# Designing a minibinder for the sce7726 family protein of Vibrio parahaemolyticus

Target sequence: MKEYRNEYVYKNAIAEKIVKGRHKMANVAYFTEFRVRKTIADCVVVNGCSTAYEIKTEFDTFYRLKHQLESYRQVFEKVNIVVPESKLSKLKREVDDSIGILVLTNRYTFEEVQPSSIHTDSLKHNLVFDCLNKNEIFDI

Starting binder: MRRIRSRFRRKDGSEGTLYVIFYGTEDPEELFDFLKLIYKLLLSSGASEEETAKIVKELAEEIL

Backbone model:
Amino acid sequence: MKEYRNEYVYKNAIAEKIVKGRHKMANVAYFTEFRVRKTIADCVVVNGCSTAYEIKTEFDTFYRLKHQLESYRQVFEKVNIVVPESKLSKLKREVDDSIGILVLTNRYTFEEVQPSSIHTDSLKHNLVFDCLNKNEIFDI
Amino acid sequence: MRRIRSRFRRKDGSEGTLYVIFYGTEDPEELFDFLKLIYKLLLSSGASEEETAKIVKELAEEIL
């Protein structure tokens, strides 16, 4: 019998295993359903750099994936795709080696099949935080 | 440890949510870099410069 896990299961796994587990005792910010241009990244985690996590469940296709990745690479330093094992082979054929691949196993653990690389082009869309200086922030 | 949930308004009128878990830092550069990334991401998600500055200053006030 094939087990279908909805997107909520995957989002909860990211929050528990990555945000609270991997980044335990670390300063972290995260967004869910992060809107960027005409796309929505499922999770974005900030700890030292920005990392987007796009979830593709057994219910999902890869039809929009190329467009999503083009958008995410302009904003996020790292991009990961999260899939069940059943979609791993197809995903590997559709992404290059700079895109991270995580499998949510049937044991509710993450297996990192391919690490994400930092995308230097995303830094060109860094906005003008330079208008705020360190003294203005620390004066609060 | 601080846990902060901030709602922010986008230019198109929609609303987003930001969650922060902050344990502290003794390095002011680490805090600045953390807030800088949040600032950039809020703008990228469609918040105005004014809304973004407000959220980041409120976060700084909460964690300092």

All structures and outcomes here were predicted by computer, and no binding was measured.

1. K36->R and S45->W were made in the binder's first helix. K36 had touched target F129 and formed a salt bridge with target D130, while S45 lay against target F34 and hydrogen-bonded to the backbone of target R35. The candidate ranked far worse than its parent, the starting binder, and could not be placed reliably. Arginine keeps the charge, so the bulky tryptophan, which lacks serine's hydroxyl, was the likelier cause.

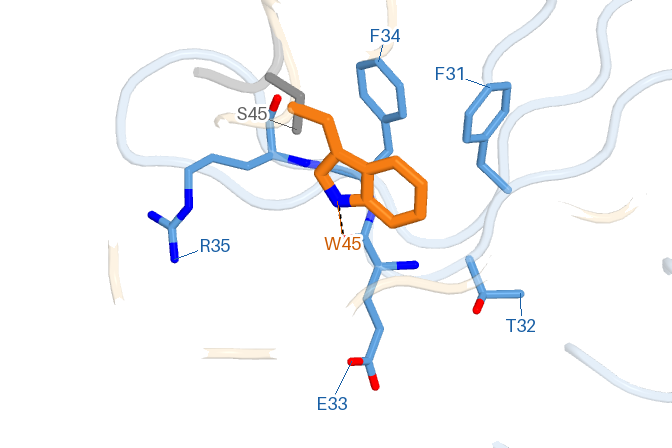
S45->W near target F34 and R35, with the old side chain gray, the new one orange and target residues blue. Here and below, any dashes link polar atoms that lie close in one sampled model; a bond that most other predictions lack is treated as absent in the text.

2. L18->I altered a second-strand residue resting on target F31, and K57->Q a second-helix residue touching target I140. The ranking hardly moved, and the parent stayed. Both contacts survived and I18 also reached target A29, suggesting that these were conservative exchanges.

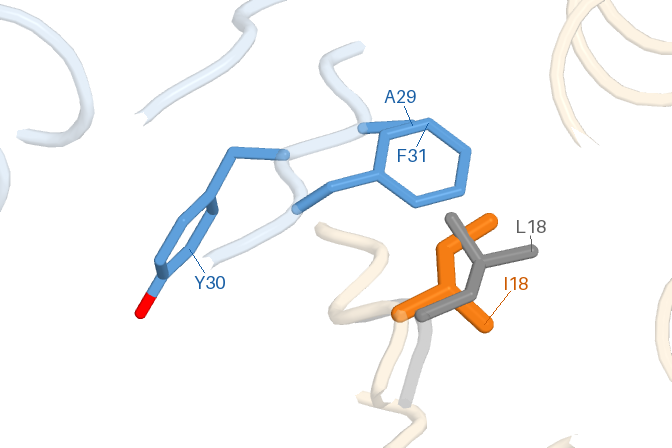
L18->I beside target A29, Y30 and F31.

3. G24->D was paired with L37->E. The loop glycine's backbone had hydrogen-bonded to target N27, and L37, in the first helix, had packed against target V46 and C49. This pair ranked far worse, with no dependable pose. Lost loop flexibility or a new charge at a nonpolar contact could have been responsible.

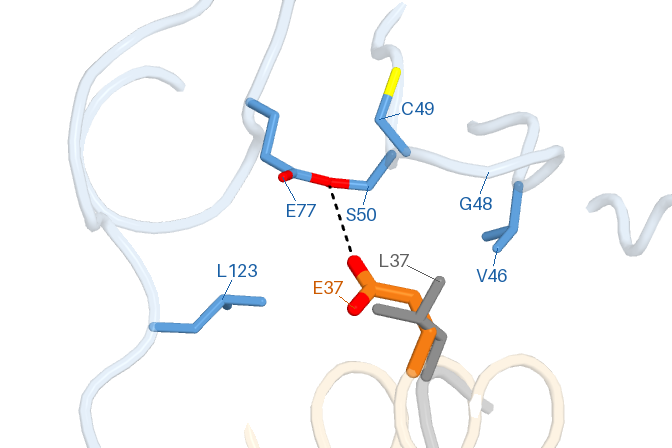
L37->E near target V46, C49 and E77.

4. L37->E returned with F34->L, replacing a first-helix ring that had covered target N27, V28 and A29. The candidate ranked better and became the parent. Both new residues touched target V46, although E37 sat near the like-charged target E77. The smaller leucine may have let the helix settle more comfortably. Glutamate was tolerable here, which cast suspicion on G24->D in candidate 3.

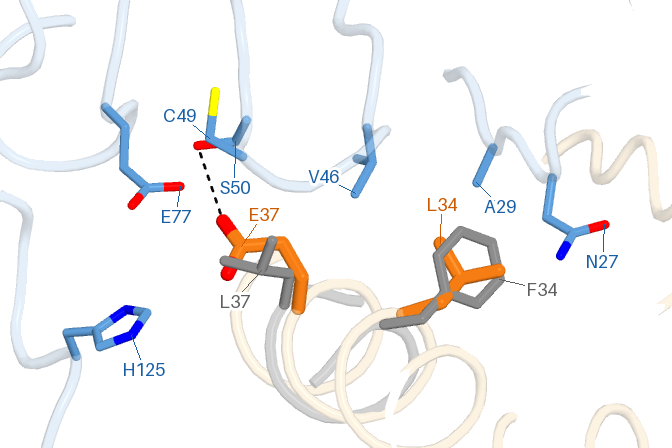
L37->E and F34->L around target N27, A29, V46 and E77.

5. F8->L removed a first-strand ring from target F31, and Y39->K removed a first-helix ring from target L132. The result ranked far worse, and its pose was uncertain. Either substitution could have cost important hydrophobic packing.

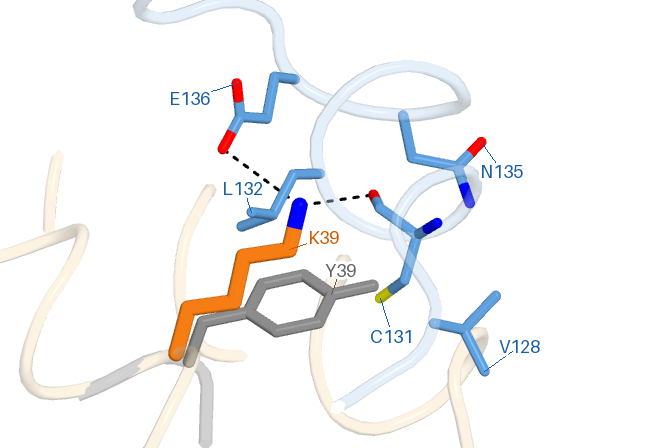
Y39->K near target V128 and L132.

6. V20->Y and I21->D changed neighbours in the second strand. V20 had only grazed target V28 and A29, whereas I21 packed against target V28 and paired with its backbone. With both, the binder ranked far worse and found no reliable placement. Tyrosine may have crowded the site, and aspartate, a poor strand former, may have disturbed the pairing.

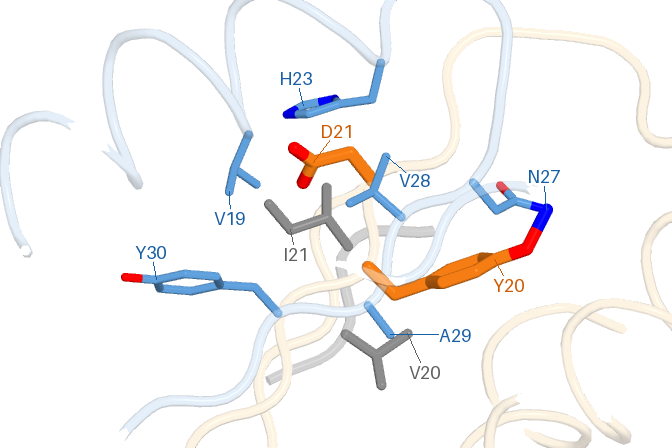
I21->D and V20->Y opposite target V28, A29 and Y30.

7. F8->Y and L18->V changed two strand residues that rested on target F31. Together they ranked better and were carried forward. Both still touched that ring, while binder E29 gained a salt bridge with target K134 and binder F32 reached target F129. Keeping an aromatic residue beside a compact, strand-favoring valine plausibly improved the fit, though neither could be credited alone.

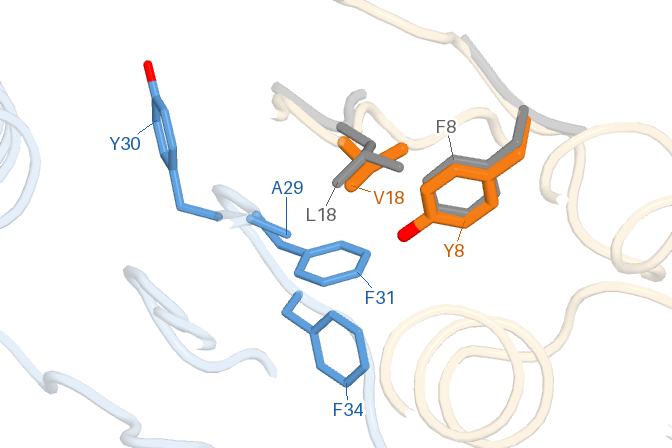
L18->V and F8->Y around target F31.

8. V18->Y, made alone, enlarged the valine touching target F31. It ranked worse and was dropped. Y18 kept that contact and binder V20 gained one with target A29, so the contacts did not explain the decline. The position seemed to prefer aliphatic side chains, such as leucine, isoleucine or valine, to a large ring.

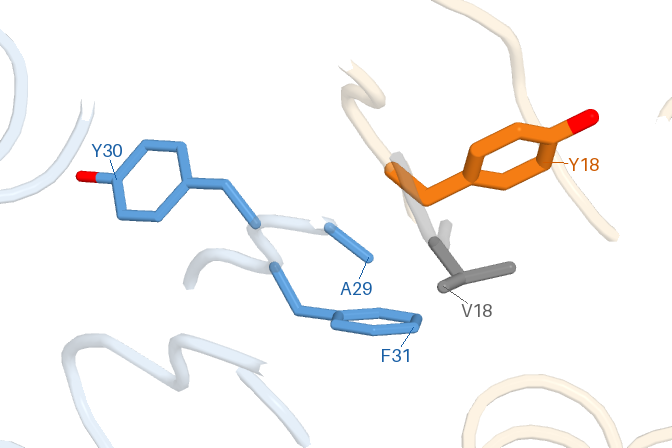
V18->Y beside target A29, Y30 and F31.

9. K36->H and E37->Y came next in the first helix. K36 had contacted target F129 and D130, and E37 had touched target V46 near target E77. The candidate ranked level with the parent, which was retained. H36 kept the packing but lost the salt bridge. Y37 spread across target V46, G48, C49 and S50, hydrogen-bonding to target E77 and the G48 backbone. These gains may simply have offset the lost charge pair.

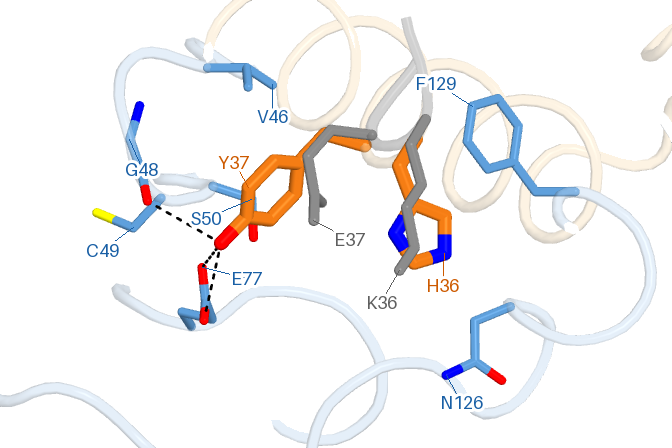
E37->Y and K36->H near target G48, E77 and F129.

10. V20->Y, at the light contact with target V28 and A29, was combined with K36->H, at the contact with target F129 and D130. This combination ranked far worse and gave no trustworthy pose. Histidine had been tolerated in candidate 9, while both candidates carrying Y20 fared badly, suggesting little room at binder position 20.

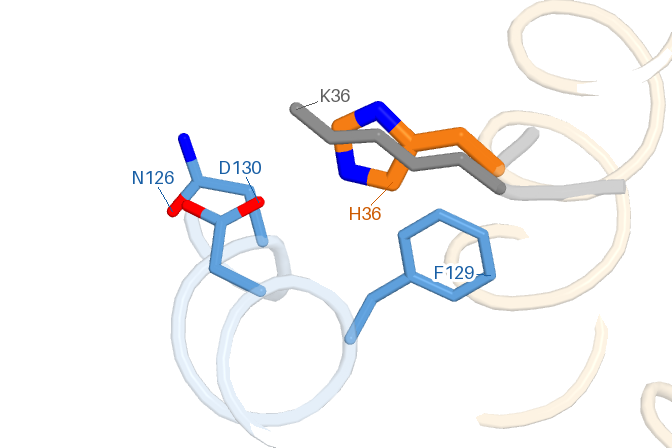
K36->H beside target N126, F129 and D130.

11. Y19->F took the hydroxyl from a second-strand residue that packed against target Y30 and paired with its backbone. E61->D shortened a second-helix residue touching target I140. No real change in rank followed, so the parent stood. F19 kept both interactions and D61 had no stable target contact, implying that neither the hydroxyl nor the I140 contact mattered much.

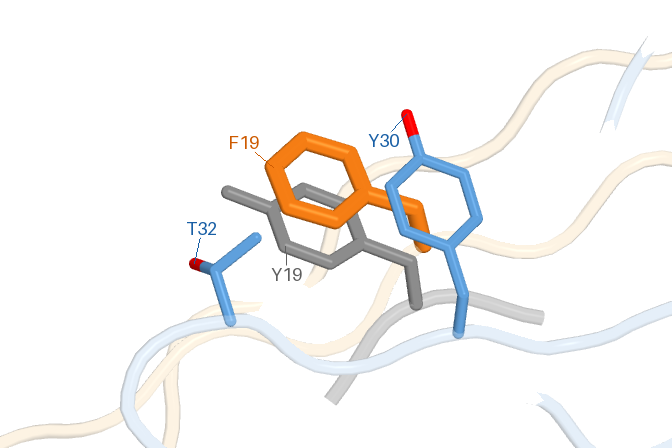
Y19->F beside target Y30 and T32.

12. R3->E reversed a first-strand charge near target K20, and Y19->T replaced the ring lying on target Y30. The pair ranked better, giving a new parent. E3 only brushed target K20 and Y30, and T19 preserved the packing and backbone pairing. Binder I21 reached target K20, though binder E29 lost its salt bridge. Relief of charge repulsion, threonine's preference for strands, or both may have helped.

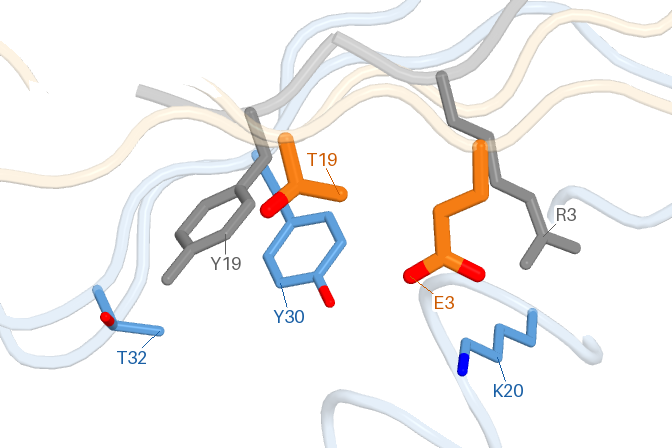
Y19->T and R3->E near target K20, Y30 and T32.

13. R10->Q and S14->Q affected the first and second strands. R10 had lain against target R35 despite their like charges, and S14 had hydrogen-bonded to the same residue. The candidate ranked far worse. Q10 bonded to the backbone of target R35 and Q14 touched target I40, but binder T19 lost its packing on target Y30, and binder G24 and E30 their bonds to target N27. The strand may have shifted, outweighing any benefit from removing the repulsion.

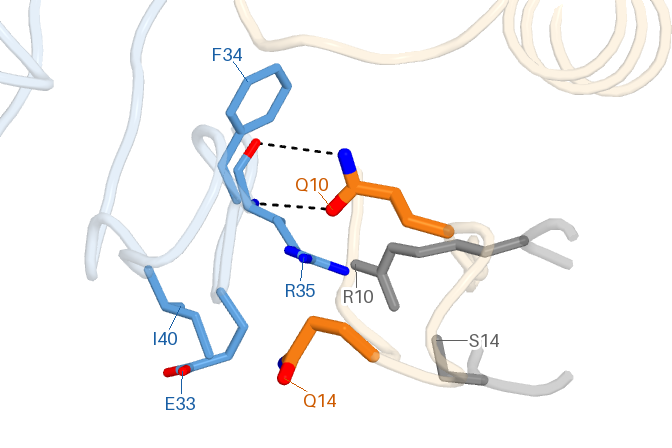
R10->Q and S14->Q near target R35 and I40.

14. D12->E lengthened a loop residue that had formed a salt bridge with target R35 in the starting binder. L41->F enlarged a first-helix residue nestled among target F31, F34 and F76. Far worse in rank, this candidate had no convincing pose. Since glutamate keeps the charge, overfilling the aromatic pocket seemed the likelier explanation.

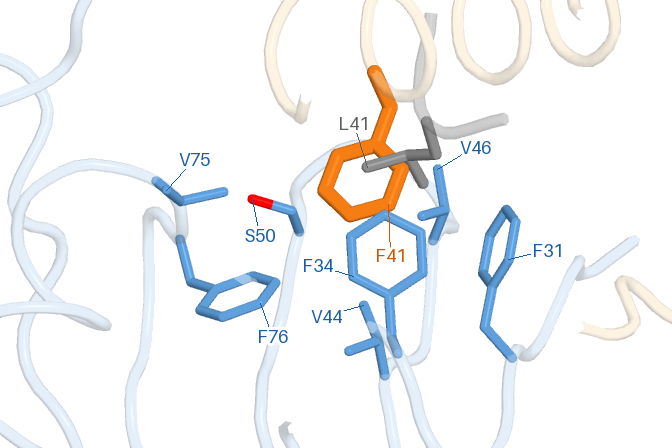
L41->F among target F31, F34 and F76.

15. F22->S, on its own, replaced a second-strand ring lying against target N27. It ranked better and was adopted. S22 hydrogen-bonded to that asparagine, binder Y23 paired with the backbone of target A26, and binder V20 packed against target A29, although some nearby packing was lost. A small hydroxyl side chain probably suited the polar amide and let the strand sit closer.

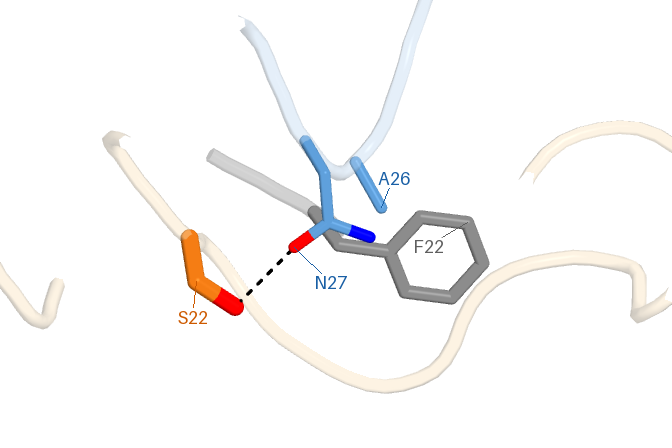
F22->S beside target A26 and N27.

16. Y23->K changed a loop residue that touched target H23 and A26 and bonded to the backbones of target K20 and A26. The rank was essentially unchanged, and tyrosine was kept. K23 retained only the A26 interactions, while binder L31, F32 and K40 gained contacts elsewhere. The backbone pairing may have mattered more than the ring.

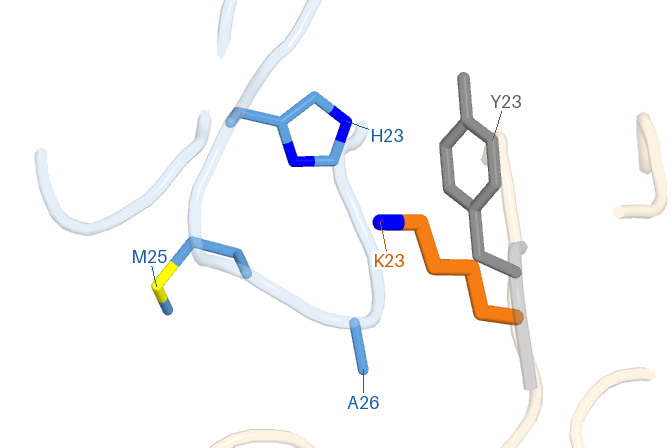
Y23->K near target H23, M25 and A26, with the old binder superposed on the new pose.

Candidate 15 was the best overall and ranked far better than the start, with a confidently predicted interface. It carried R3->E, F8->Y, L18->V, Y19->T, F22->S, F34->L and L37->E.

Final binder: MREIRSRYRRKDGSEGTVTVISYGTEDPEELFDLLKEIYKLLLSSGASEEETAKIVKELAEEIL

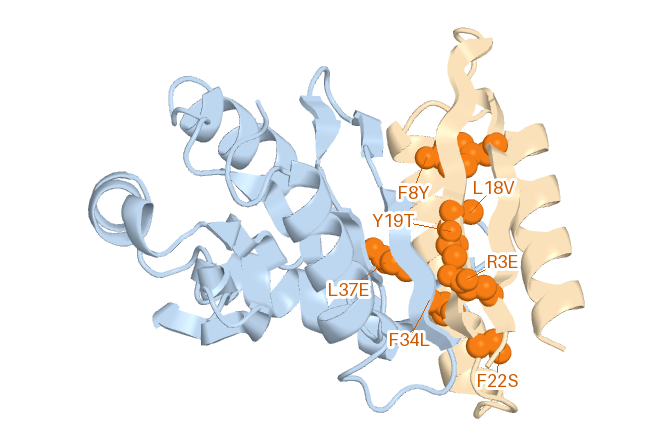
The final complex, with the target pale blue, the binder pale orange and the substituted side chains as orange spheres.

The predictions favored a binder strand paired with target A26, V28 and Y30. It worked best with compact residues: valine at binder positions 18 and 20, threonine at 19, isoleucine at 21 and serine at 22, facing target N27. Target F31 was the hydrophobic centre, met by an aromatic residue at binder position 8 and aliphatic ones at 18 and 41. On the binder's first helix, the favored design placed L34 against target V46, S45 against the backbone of target R35, and F32 against target K134 and F138. Binder position 37 accepted glutamate or tyrosine, and a negative charge at position 3 appeared to suit target K20.

The predictions argued against a large ring at binder position 18 and, less directly, at 20, 41 and 45. Aspartate at 21 or 24, the F8->L and Y39->K pair, and glutamines at 10 and 14 were also disfavored, although these were tested only in combinations.